# Antibody contacts with the DNA-binding domain of an Acidilobus methyltransferase

An arginine set between two prolines is the most distinctive residue of this site on the methylated-DNA-[protein]-cysteine S-methyltransferase DNA binding domain-containing protein of Acidilobus. Its loop continues through an isoleucine and a glutamate, presenting both charges and a nonpolar surface within a short stretch.

The target sequence is: MTQRAVEEMVYEAVKRIPRGKVTTYGAIAKALGISPRAVARALSKNPRPIEVPCHRVVMSNGRLGGYSFGGPEAKRRLLESEGVRFDKSGRVLKEHIIRDLSIDKNL

The starting binder, an antibody Fv, is: VH: QVQLVQSGAEVKKPGASVKVSCKASGYTDTLYIDHWVRQAPGQGLEWMGRIIVPIGYAKYAPRLQDRVTMTRDTSTSTVYMELSSLRSEDTAVYYCARSLGSDDLLYWGQGTTVTVSS VL: DVVMTQSPLSLPVTLGQPASISCKSSQSLVFTSGNNELHWFQQRPGQSPRRLIYKASNRDSGVPDRFSGSGSGTDFTLKISRVEAEDVGVYYCMQSVQIPYTFGQGTRLEIK

Predicted starting complex, target first:
């Protein structure tokens, strides 16, 4: 599988995450059969940051991780503007986190 | 309906800077990307750059990146484009345009004429 | 840079007749989901540009159905099935797959 094919699969998965929700690098990785690092690498190269809402992908523990378009502070501001809430330690509240990405189609 | 209202015409001398504003009114929610596009007299359209409005992150056309700065003030729903070291070739109508998540320039301002002459 | 080439650059048309504008890109405009990042704009005399078609074939709300877009990859077409007087202006295609985003040279539509 080419690097571009991996990127397109990751971007398609991320586009499905609705406003007000997030998923995790691990959830995407599991759904696509690739490593979490490959997911992170694809998202770091995202050319379309709003159309492909990579800010909606966080670490499994709810911490923000990186964001190529202004770092975790910018990522937090985007998520808050979408109604995502955080605990006192800066982690996304569990009610916003989708941990199982059911994929009805084979890739 | 979103309306984009730009600041008035400017006359500048070579070497000066110009800062054009673009104020959004109407429905102005959240995940907008604003673009600047210019049009020299009798010529086509040139994309200058974009800013992701909620976070203030901008990317510019490589030809202009050392002279252009795009910023925003969320409290006034206003985006700014500043072009420095002006040349006569910068004489143009400057448009702001807004996209709703795709870089597809759905809404346009009325344009701002900038004239650079000695 | 992605080069966008429009043809014709000047398009005189008799009222009520069809018009067709070609836009070709120097590289594929396909992004995710098979979407072509190709958009069409109309600029009437003395006015700001107005988006007509986005992602190659999607007509904006309020755009008459006589306008249609088609094509994929590198070859795109804007068609007006029956030209009306209000259609006079310059038409631009634009790609948004790769920064810097680029426009075609424009096609000036005039009534004969």
């Amino acid at each position: 599988m080419t690097q571009r094919a991996v990127e397109e699969m990751v971007y398609e998965a991320v586009k499905r995450i609705p406003r007000g929700k997030v998923t995790t690098y691990g959830a995407i990785a599991k759904a696509l059969g690739i490593s979490p690092r490959a997911v992170a690498r694809a998202l770091s190269k995202n050319p379309r940051p709003i159309e492909v809402p990579c800010h909606r992908v966080v670490m499994s523990n709810g911490r923000l991780g990186g964001y190529s378009f202004g770092g975790p502070e910018a990522k937090r501001r985007l998520l808050e503007s979408e109604g995502v809430r955080f605990d006192k330690s800066g982690r996304v509240l569990k009610e916003h986190i989708i941990r199982d990405l059911s994929i009805d189609k084979n890739l | 309906q979103v309306q984009l209202v730009q600041s008035g015409a400017e006359v500048k001398k070579p070497g000066a800077s110009v800062k054009v504003s673009c104020k959004a009114s109407g429905y102005t929610d959240t995940l907008y990307i604003d673009h600047w596009v210019r049009q020299a007299p009798g010529q086509g359209l040139e994309w200058m750059g974009r800013i992701i409005v909620p976070i203030g992150y901008a990317k510019y056309a490589p030809r202009l990146q050392d002279r252009v700065t795009m910023t925003r003030d969320t409290s006034t729903s206003t985006v700014y484009m500043e072009l420095s070291s002006l040349r006569s070739e910068d004489t143009a109508v400057y448009y702001c345009a807004r996209s709703l998540g795709s870089d597809d320039l759905l809404y346009w301002g009325q344009g701002t004429t900038v004239t650079v002459s000695s | 840079d992605v080069v966008m080439t429009q043809s014709p650059l000047s398009l005189p048309v008799t009222l009520g007749q069809p018009a067709s504008i070609s836009c070709k890109s120097s590289q594929s405009l396909v992004f995710t989901s098979g979407n072509n990042e190709l958009h069409w704009f109309q600029q009437r005399p003395g006015q700001s540009p107005r988006r007509l078609i986005y992602k190659a074939s999607n007509r904006d709300s309020g755009v008459p159905d006589r306008f249609s877009g088609s094509g994929s990859g590198t070859d795109f077409t804007l068609k007006i099935s029956r030209v009306e007087a209000e259609d006079v202006g310059v038409y631009y295609c634009m790609q948004s797959v790769q920064i810097p985003y680029t426009f075609g040279q424009g096609t000036r539509l005039e009534i004969k």

All structures and outcomes here are computed rather than measured, with each mutation judged from a predicted complex. Binder residues carry the prefix H: for the heavy chain or L: for the light chain, and target residues carry none. Numbering is sequential along each chain. Each mutant is made from, and compared with, the best design so far, called the template.

## E51 and the neighbouring loop surface

The first mutant combines S to R at position H:102 with S to T at position L:96. In the template, H:S102 of CDR-H3 rests against E51, and L:S96 of CDR-L3 makes a backbone hydrogen bond to the loop arginine, R48. Predicted target engagement is greatly reduced. The complex cannot be modelled with confidence, so there is no evidence that the new arginine pairs with E51, and the loss cannot be divided between the mutations.

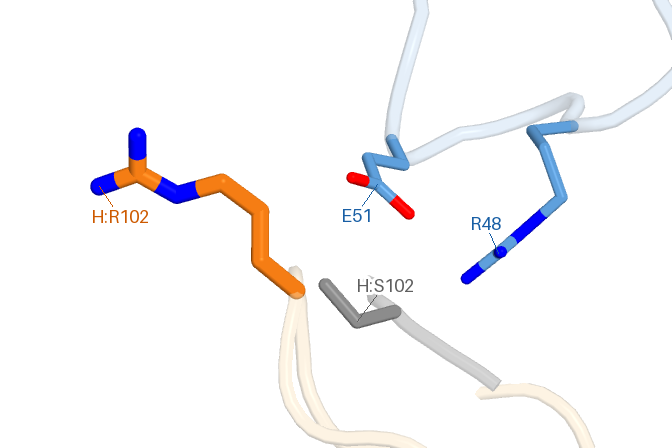
S to R at position H:102 beside R48 and E51, with the old side chain in gray, the new one in orange and target residues in blue. Each close-up shows one of several predicted models, with close polar atoms joined by dashes; the description keeps to bonds found in a majority of the models.

D to Y at position H:29 replaces a CDR-H1 aspartate that only grazes R19. The predicted change in binding is a decrease, and no reliable binding geometry emerges. One possible reason is that the carboxylate attracts R19 even without close contact, an effect that neutral tyrosine would lose.

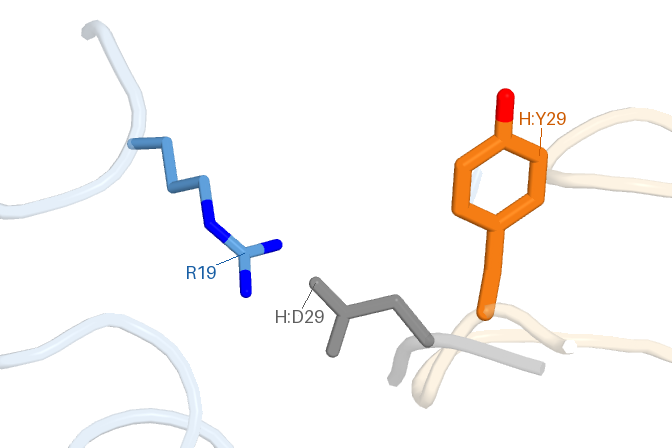
D to Y at position H:29, shown with R19.

In CDR-L2, K to R at position L:55 alters the residue that forms a salt bridge with E51. Given this mutation, the binder is expected to fall short of the template. Its placement on the target is uncertain, but since the charge is conserved, the broader guanidinium group may fit less well than the amine of lysine.

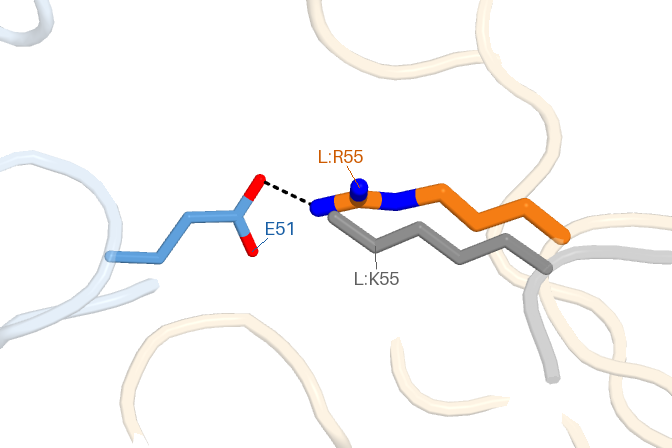
K to R at position L:55, shown with E51.

The next mutant pairs T to E at position H:30 with R to V at position H:50. H:T30 has no consistent target contact, while H:R50 of CDR-H2 lightly brushes P47 and P49. Predicted binding is impaired, and the model settles on no dependable arrangement. Valine may be too short to reach the prolines, although both mutations also make the binder more negative.

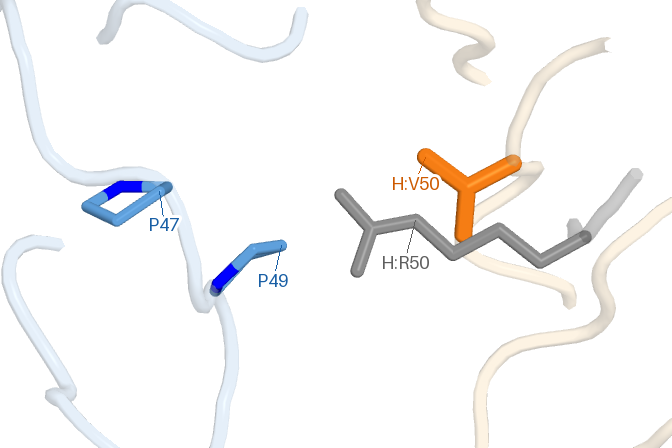
R to V at position H:50, shown with P47 and P49.

I to T at position H:33 and S to E at position H:102 change the residues lying against I50 and E51, respectively. The predicted effect on engagement is a large reduction, with no trustworthy structure to inspect. Either could be responsible: threonine offers I50 less nonpolar surface, and glutamate would bring a like charge toward E51.

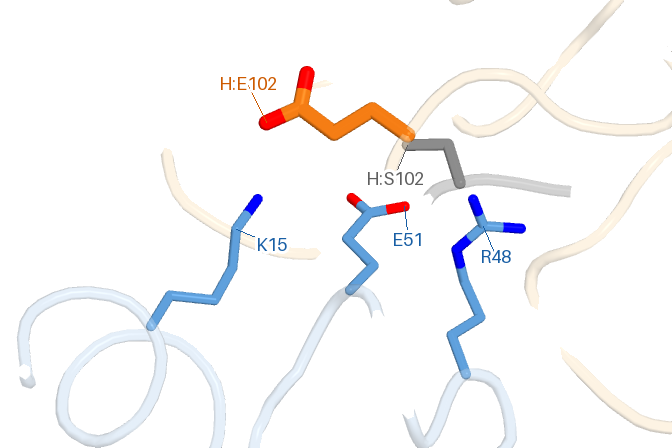
S to E at position H:102, shown with K15, R48 and E51.

S to K at position H:102 changes the serine beside E51 on its own. Computed binding decreases, and the new contacts cannot be assigned confidently. Mutants carrying arginine, glutamate and lysine here all lose ground, which suggests limited room for a long side chain of either charge, though only lysine is tested alone.

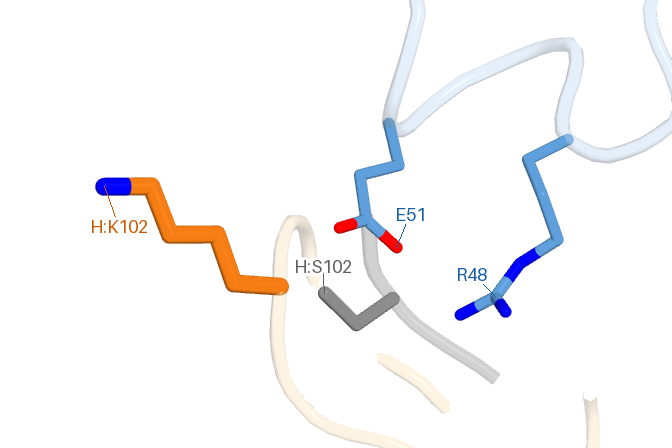
S to K at position H:102, shown with R48 and E51.

## The nonpolar patches at Y11 and L78

T to Y at position H:30 accompanies F to H at position L:31. The threonine makes no stable contact, whereas L:F31 of CDR-L1 nestles among the helix residue Y11 and the loop residues P47, R48 and V52. With both mutations, the binder is expected to fall far short of the template. Its orientation is unresolved. The smaller, more polar histidine ring may fill this patch poorly, but a contribution from the new tyrosine cannot be excluded.

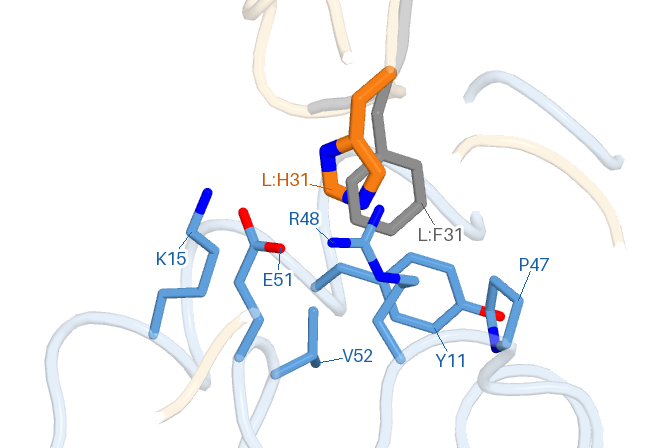
F to H at position L:31, with the mutant laid onto the template's pose beside Y11, K15, P47, R48, E51 and V52.

V to L at position L:97 lengthens a CDR-L3 side chain that has no steady partner on the target. Predicted binding is improved, and this mutant becomes the template. The leucine just reaches P47, while L:T32 loses its hydrogen bond to E12. Extra nonpolar surface near the proline may help, but so marginal a contact does not fully explain the gain.

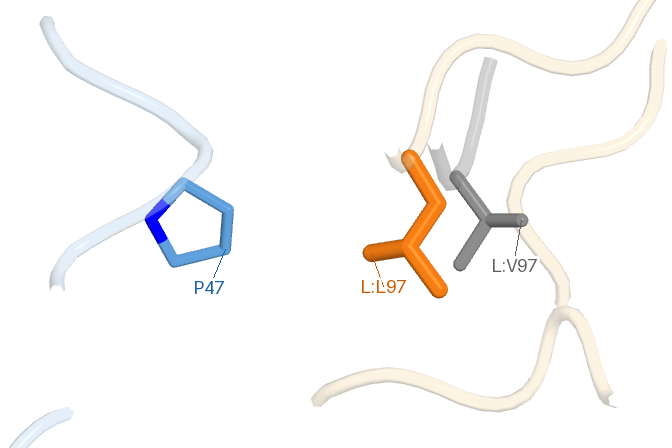
V to L at position L:97, shown with P47.

In CDR-H2, P to L at position H:54 replaces a proline that lies against L78, on a target helix. Modelled engagement is greatly improved, and the mutation joins L:L97 in the template. Leucine keeps the contact with L78 and extends to R77. Its longer reach probably covers more of the helix face, where the hydrocarbon portion of arginine can serve as a packing surface. Removing the proline may also relax the loop backbone.

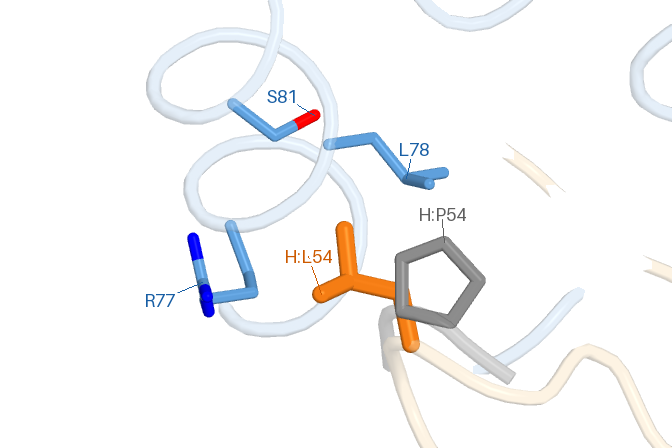
P to L at position H:54, shown with R77, L78 and S81.

R to M at position H:50 is combined with F to M at position L:31. In this template H:R50 rests on P49, and L:F31 retains its contacts with Y11, P47, R48 and V52. The predicted change in binding is a large decrease. H:M50 touches P49 and F69, but L:M31 meets E8 in place of the ring's former partners. Despite some new heavy-chain packing, H:L54 loses R77, and a salt bridge between H:D104 and R48 disappears. The vacated aromatic site is a plausible cause, although this pair does not isolate it.

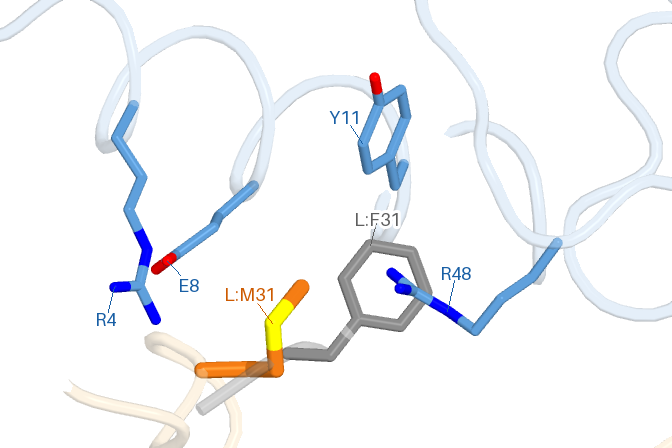
F to M at position L:31, with the template binder laid onto the mutant's pose beside R4, E8, Y11 and R48.

F to S at position L:31 removes the same ring from between Y11 and the loop, with no accompanying mutation. The mutant is expected to bind far less well than the template. Serine makes only a glancing contact with R4, and the H:D104 salt bridge to R48 is again lost, as is packing on P49 and G70. A new backbone hydrogen bond from H:G101 to E51 does not compensate. The phenylalanine appears both to fill its own site and to help seat the heavy chain.

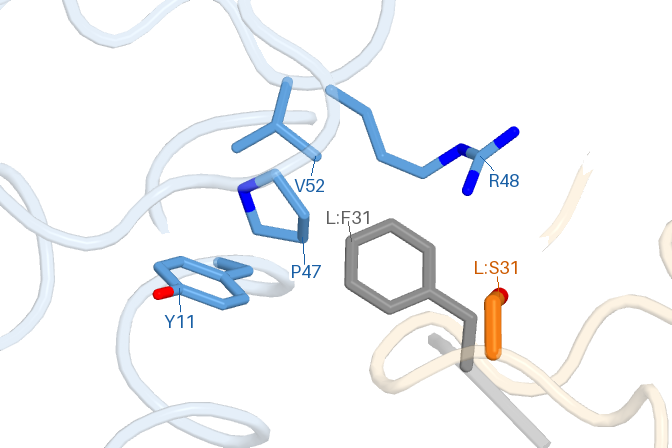
F to S at position L:31, shown with Y11, P47, R48 and V52.

## The F69 loop and the surroundings of R48

Y to V at position H:57 and F to K at position L:31 replace two aromatic residues, the first covering F69 and G70 and the second occupying the Y11 patch. Predicted binding is severely impaired, and no convincing complex is obtained. Lysine probably suits that patch poorly, in keeping with the other replacements of L:F31, but the missing tyrosine may add to the loss.

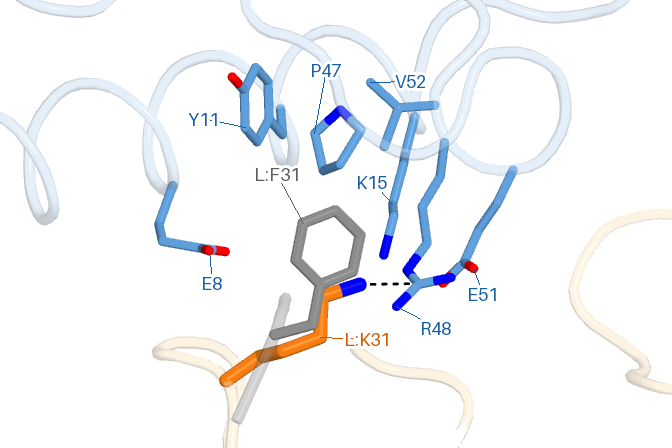
F to K at position L:31, shown with target residues including Y11, P47, R48 and V52.

Y to V at position H:57 is next paired with S to Q at position L:96. The tyrosine lies across F69 and G70, and the serine now hydrogen bonds to R48 through both backbone and side chain. Computed engagement is greatly reduced. Valine retains F69 but not G70, while glutamine keeps the backbone bond and exchanges the other for packing on R48. L:E37 also stops packing against R48, and H:D104 lies near the like charge of E51. Reduced coverage of the F69 loop and crowding at R48 are both possible causes.

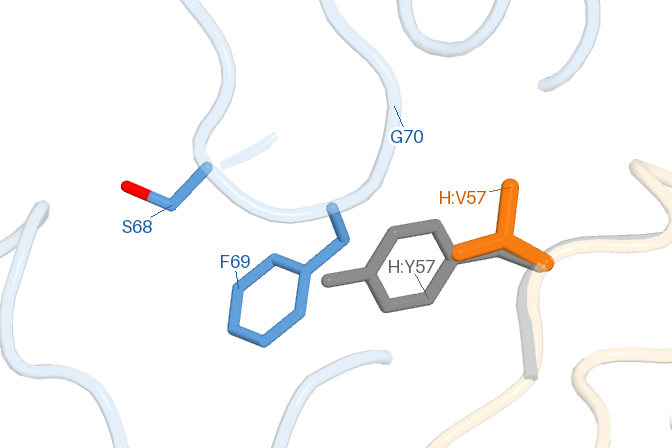
Y to V at position H:57, shown with S68, F69 and G70.

G to L at position H:101 adds a side chain where CDR-H3 only skims R48 and E51. The predicted result is a decrease in binding. The leucine backbone hydrogen bonds to that of E51, but H:R50 loses P49 and H:D104 loses its salt bridge to R48. Glycine may permit a loop conformation that the bulkier residue disturbs.

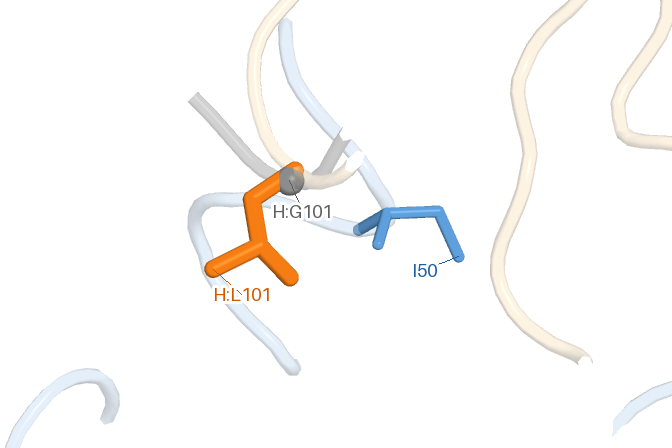
G to L at position H:101, shown with I50.

## The E12 helix and the loop around I50

S to K at position L:33 and E to M at position L:37 both lie in CDR-L1. The serine hydrogen bonds to E12, while the glutamate packs against R48 and forms a salt bridge with it, but also sits close to E51. Given these mutations, the binder is expected to surpass the template, and both are carried forward. Methionine preserves the packing on R48, and lysine only brushes E8. L:Y101 gains a hydrogen bond to R48 as L:S96 loses one, and L:T32 trades contacts with Y11 and K15 for packing on E8 and a hydrogen bond to E12. Relief of repulsion from E51 may outweigh the lost salt bridge, or the lysine may complement the acidic helix face; their contributions are not separated.

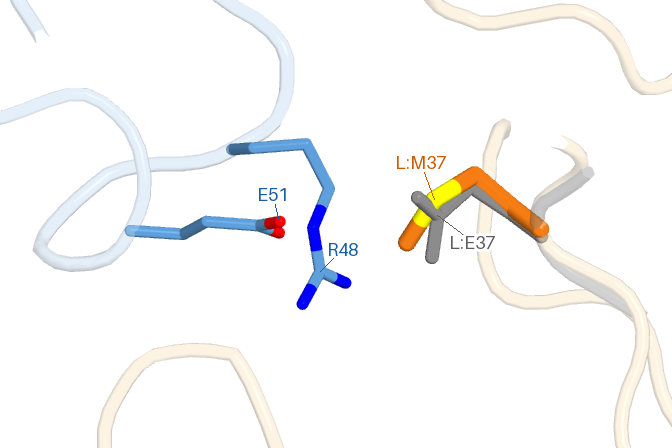
E to M at position L:37, shown with R48 and E51.

L to S at position H:31 comes with T to R at position L:32. The leucine spans I50 and L78, and the threonine touches E8 and hydrogen bonds to E12. Predicted binding is impaired. Serine keeps I50 but loses L78. The arginine forms salt bridges with E12 and E51 while approaching the like charge of K15, and L:K33 also pairs with E12. Lost nonpolar contact, repulsion from K15, or both may outweigh the added ion pairs.

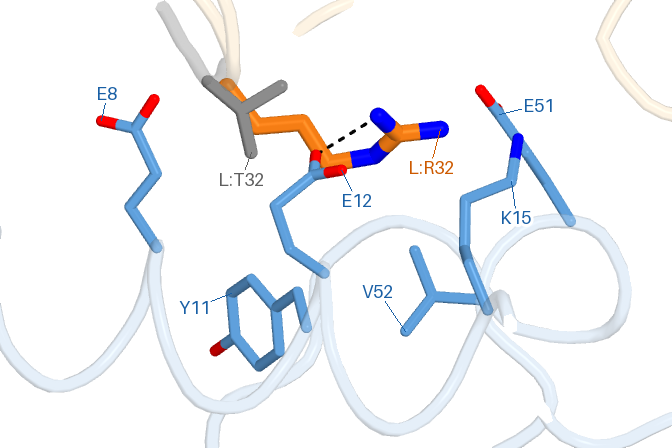
T to R at position L:32, shown with target residues including E8, E12, K15 and E51.

I to S at position H:33 shortens the CDR-H1 side chain that presses against I50. Modelled engagement is greatly reduced relative to the template. Serine scarcely reaches I50, and although L:N35 gains a hydrogen bond to E51, CDR-H2 loses contacts with P49, F69 and G70. The isoleucine probably supports neighbouring packing as well as its own, which also fits the mutant carrying threonine here.

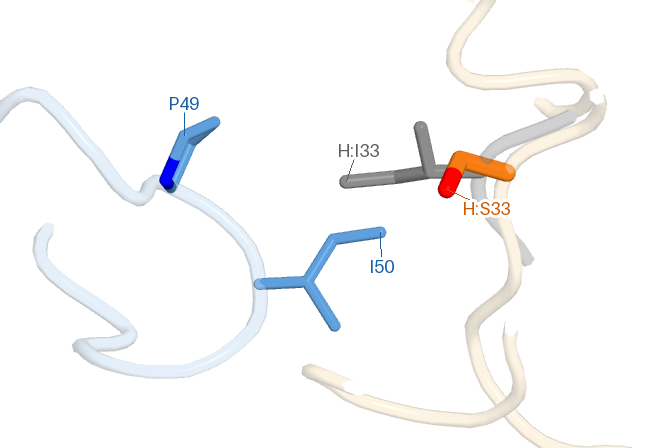
I to S at position H:33, shown with P49 and I50.

## The interface as a whole

The best design carries P to L at position H:54, S to K at position L:33, E to M at position L:37 and V to L at position L:97. Its interface is modelled with confidence, and it is predicted to bind far better than the starting Fv.

Its sequence is: VH: QVQLVQSGAEVKKPGASVKVSCKASGYTDTLYIDHWVRQAPGQGLEWMGRIIVLIGYAKYAPRLQDRVTMTRDTSTSTVYMELSSLRSEDTAVYYCARSLGSDDLLYWGQGTTVTVSS VL: DVVMTQSPLSLPVTLGQPASISCKSSQSLVFTKGNNMLHWFQQRPGQSPRRLIYKASNRDSGVPDRFSGSGSGTDFTLKISRVEAEDVGVYYCMQSLQIPYTFGQGTRLEIK

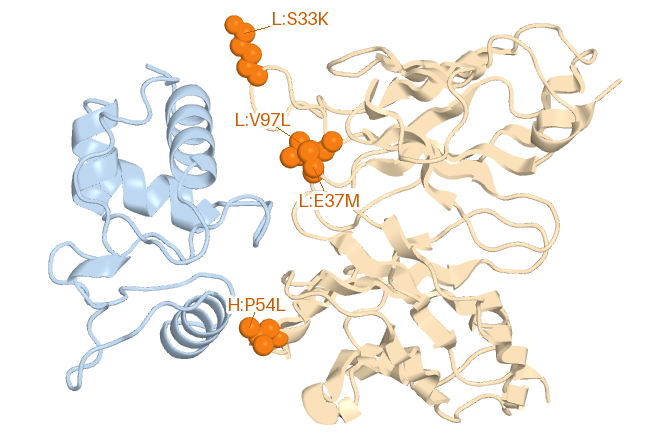
The whole final complex, with the target in pale blue, the binder in pale orange and side chains that differ from the start as orange spheres.

The predictions favor substantial nonpolar side chains on both chains. The clearest cases, each supported by a single mutation, are phenylalanine at L:31 between Y11 and the R48 loop, isoleucine at H:33 against I50, and leucine at H:54 across R77 and L78. Leucine is also preferred to valine at L:97. H:L31 and H:Y57 appear worth retaining, although they are changed only in pairs, and the untested H:I52 and H:I55 complete the modelled packing surface.

Around the charged loop, the favored arrangement pairs H:D104 with R48 and L:K55 with E51, while L:S96 and L:Y101 hydrogen bond to R48. Neutral methionine at L:37 is favored together with lysine at L:33, and small residues are preferred at H:101 and H:102. The predictions argue against shrinking the nonpolar anchors, replacing H:D29 with tyrosine or L:K55 with arginine, and adding long charged side chains merely because an opposite charge lies nearby.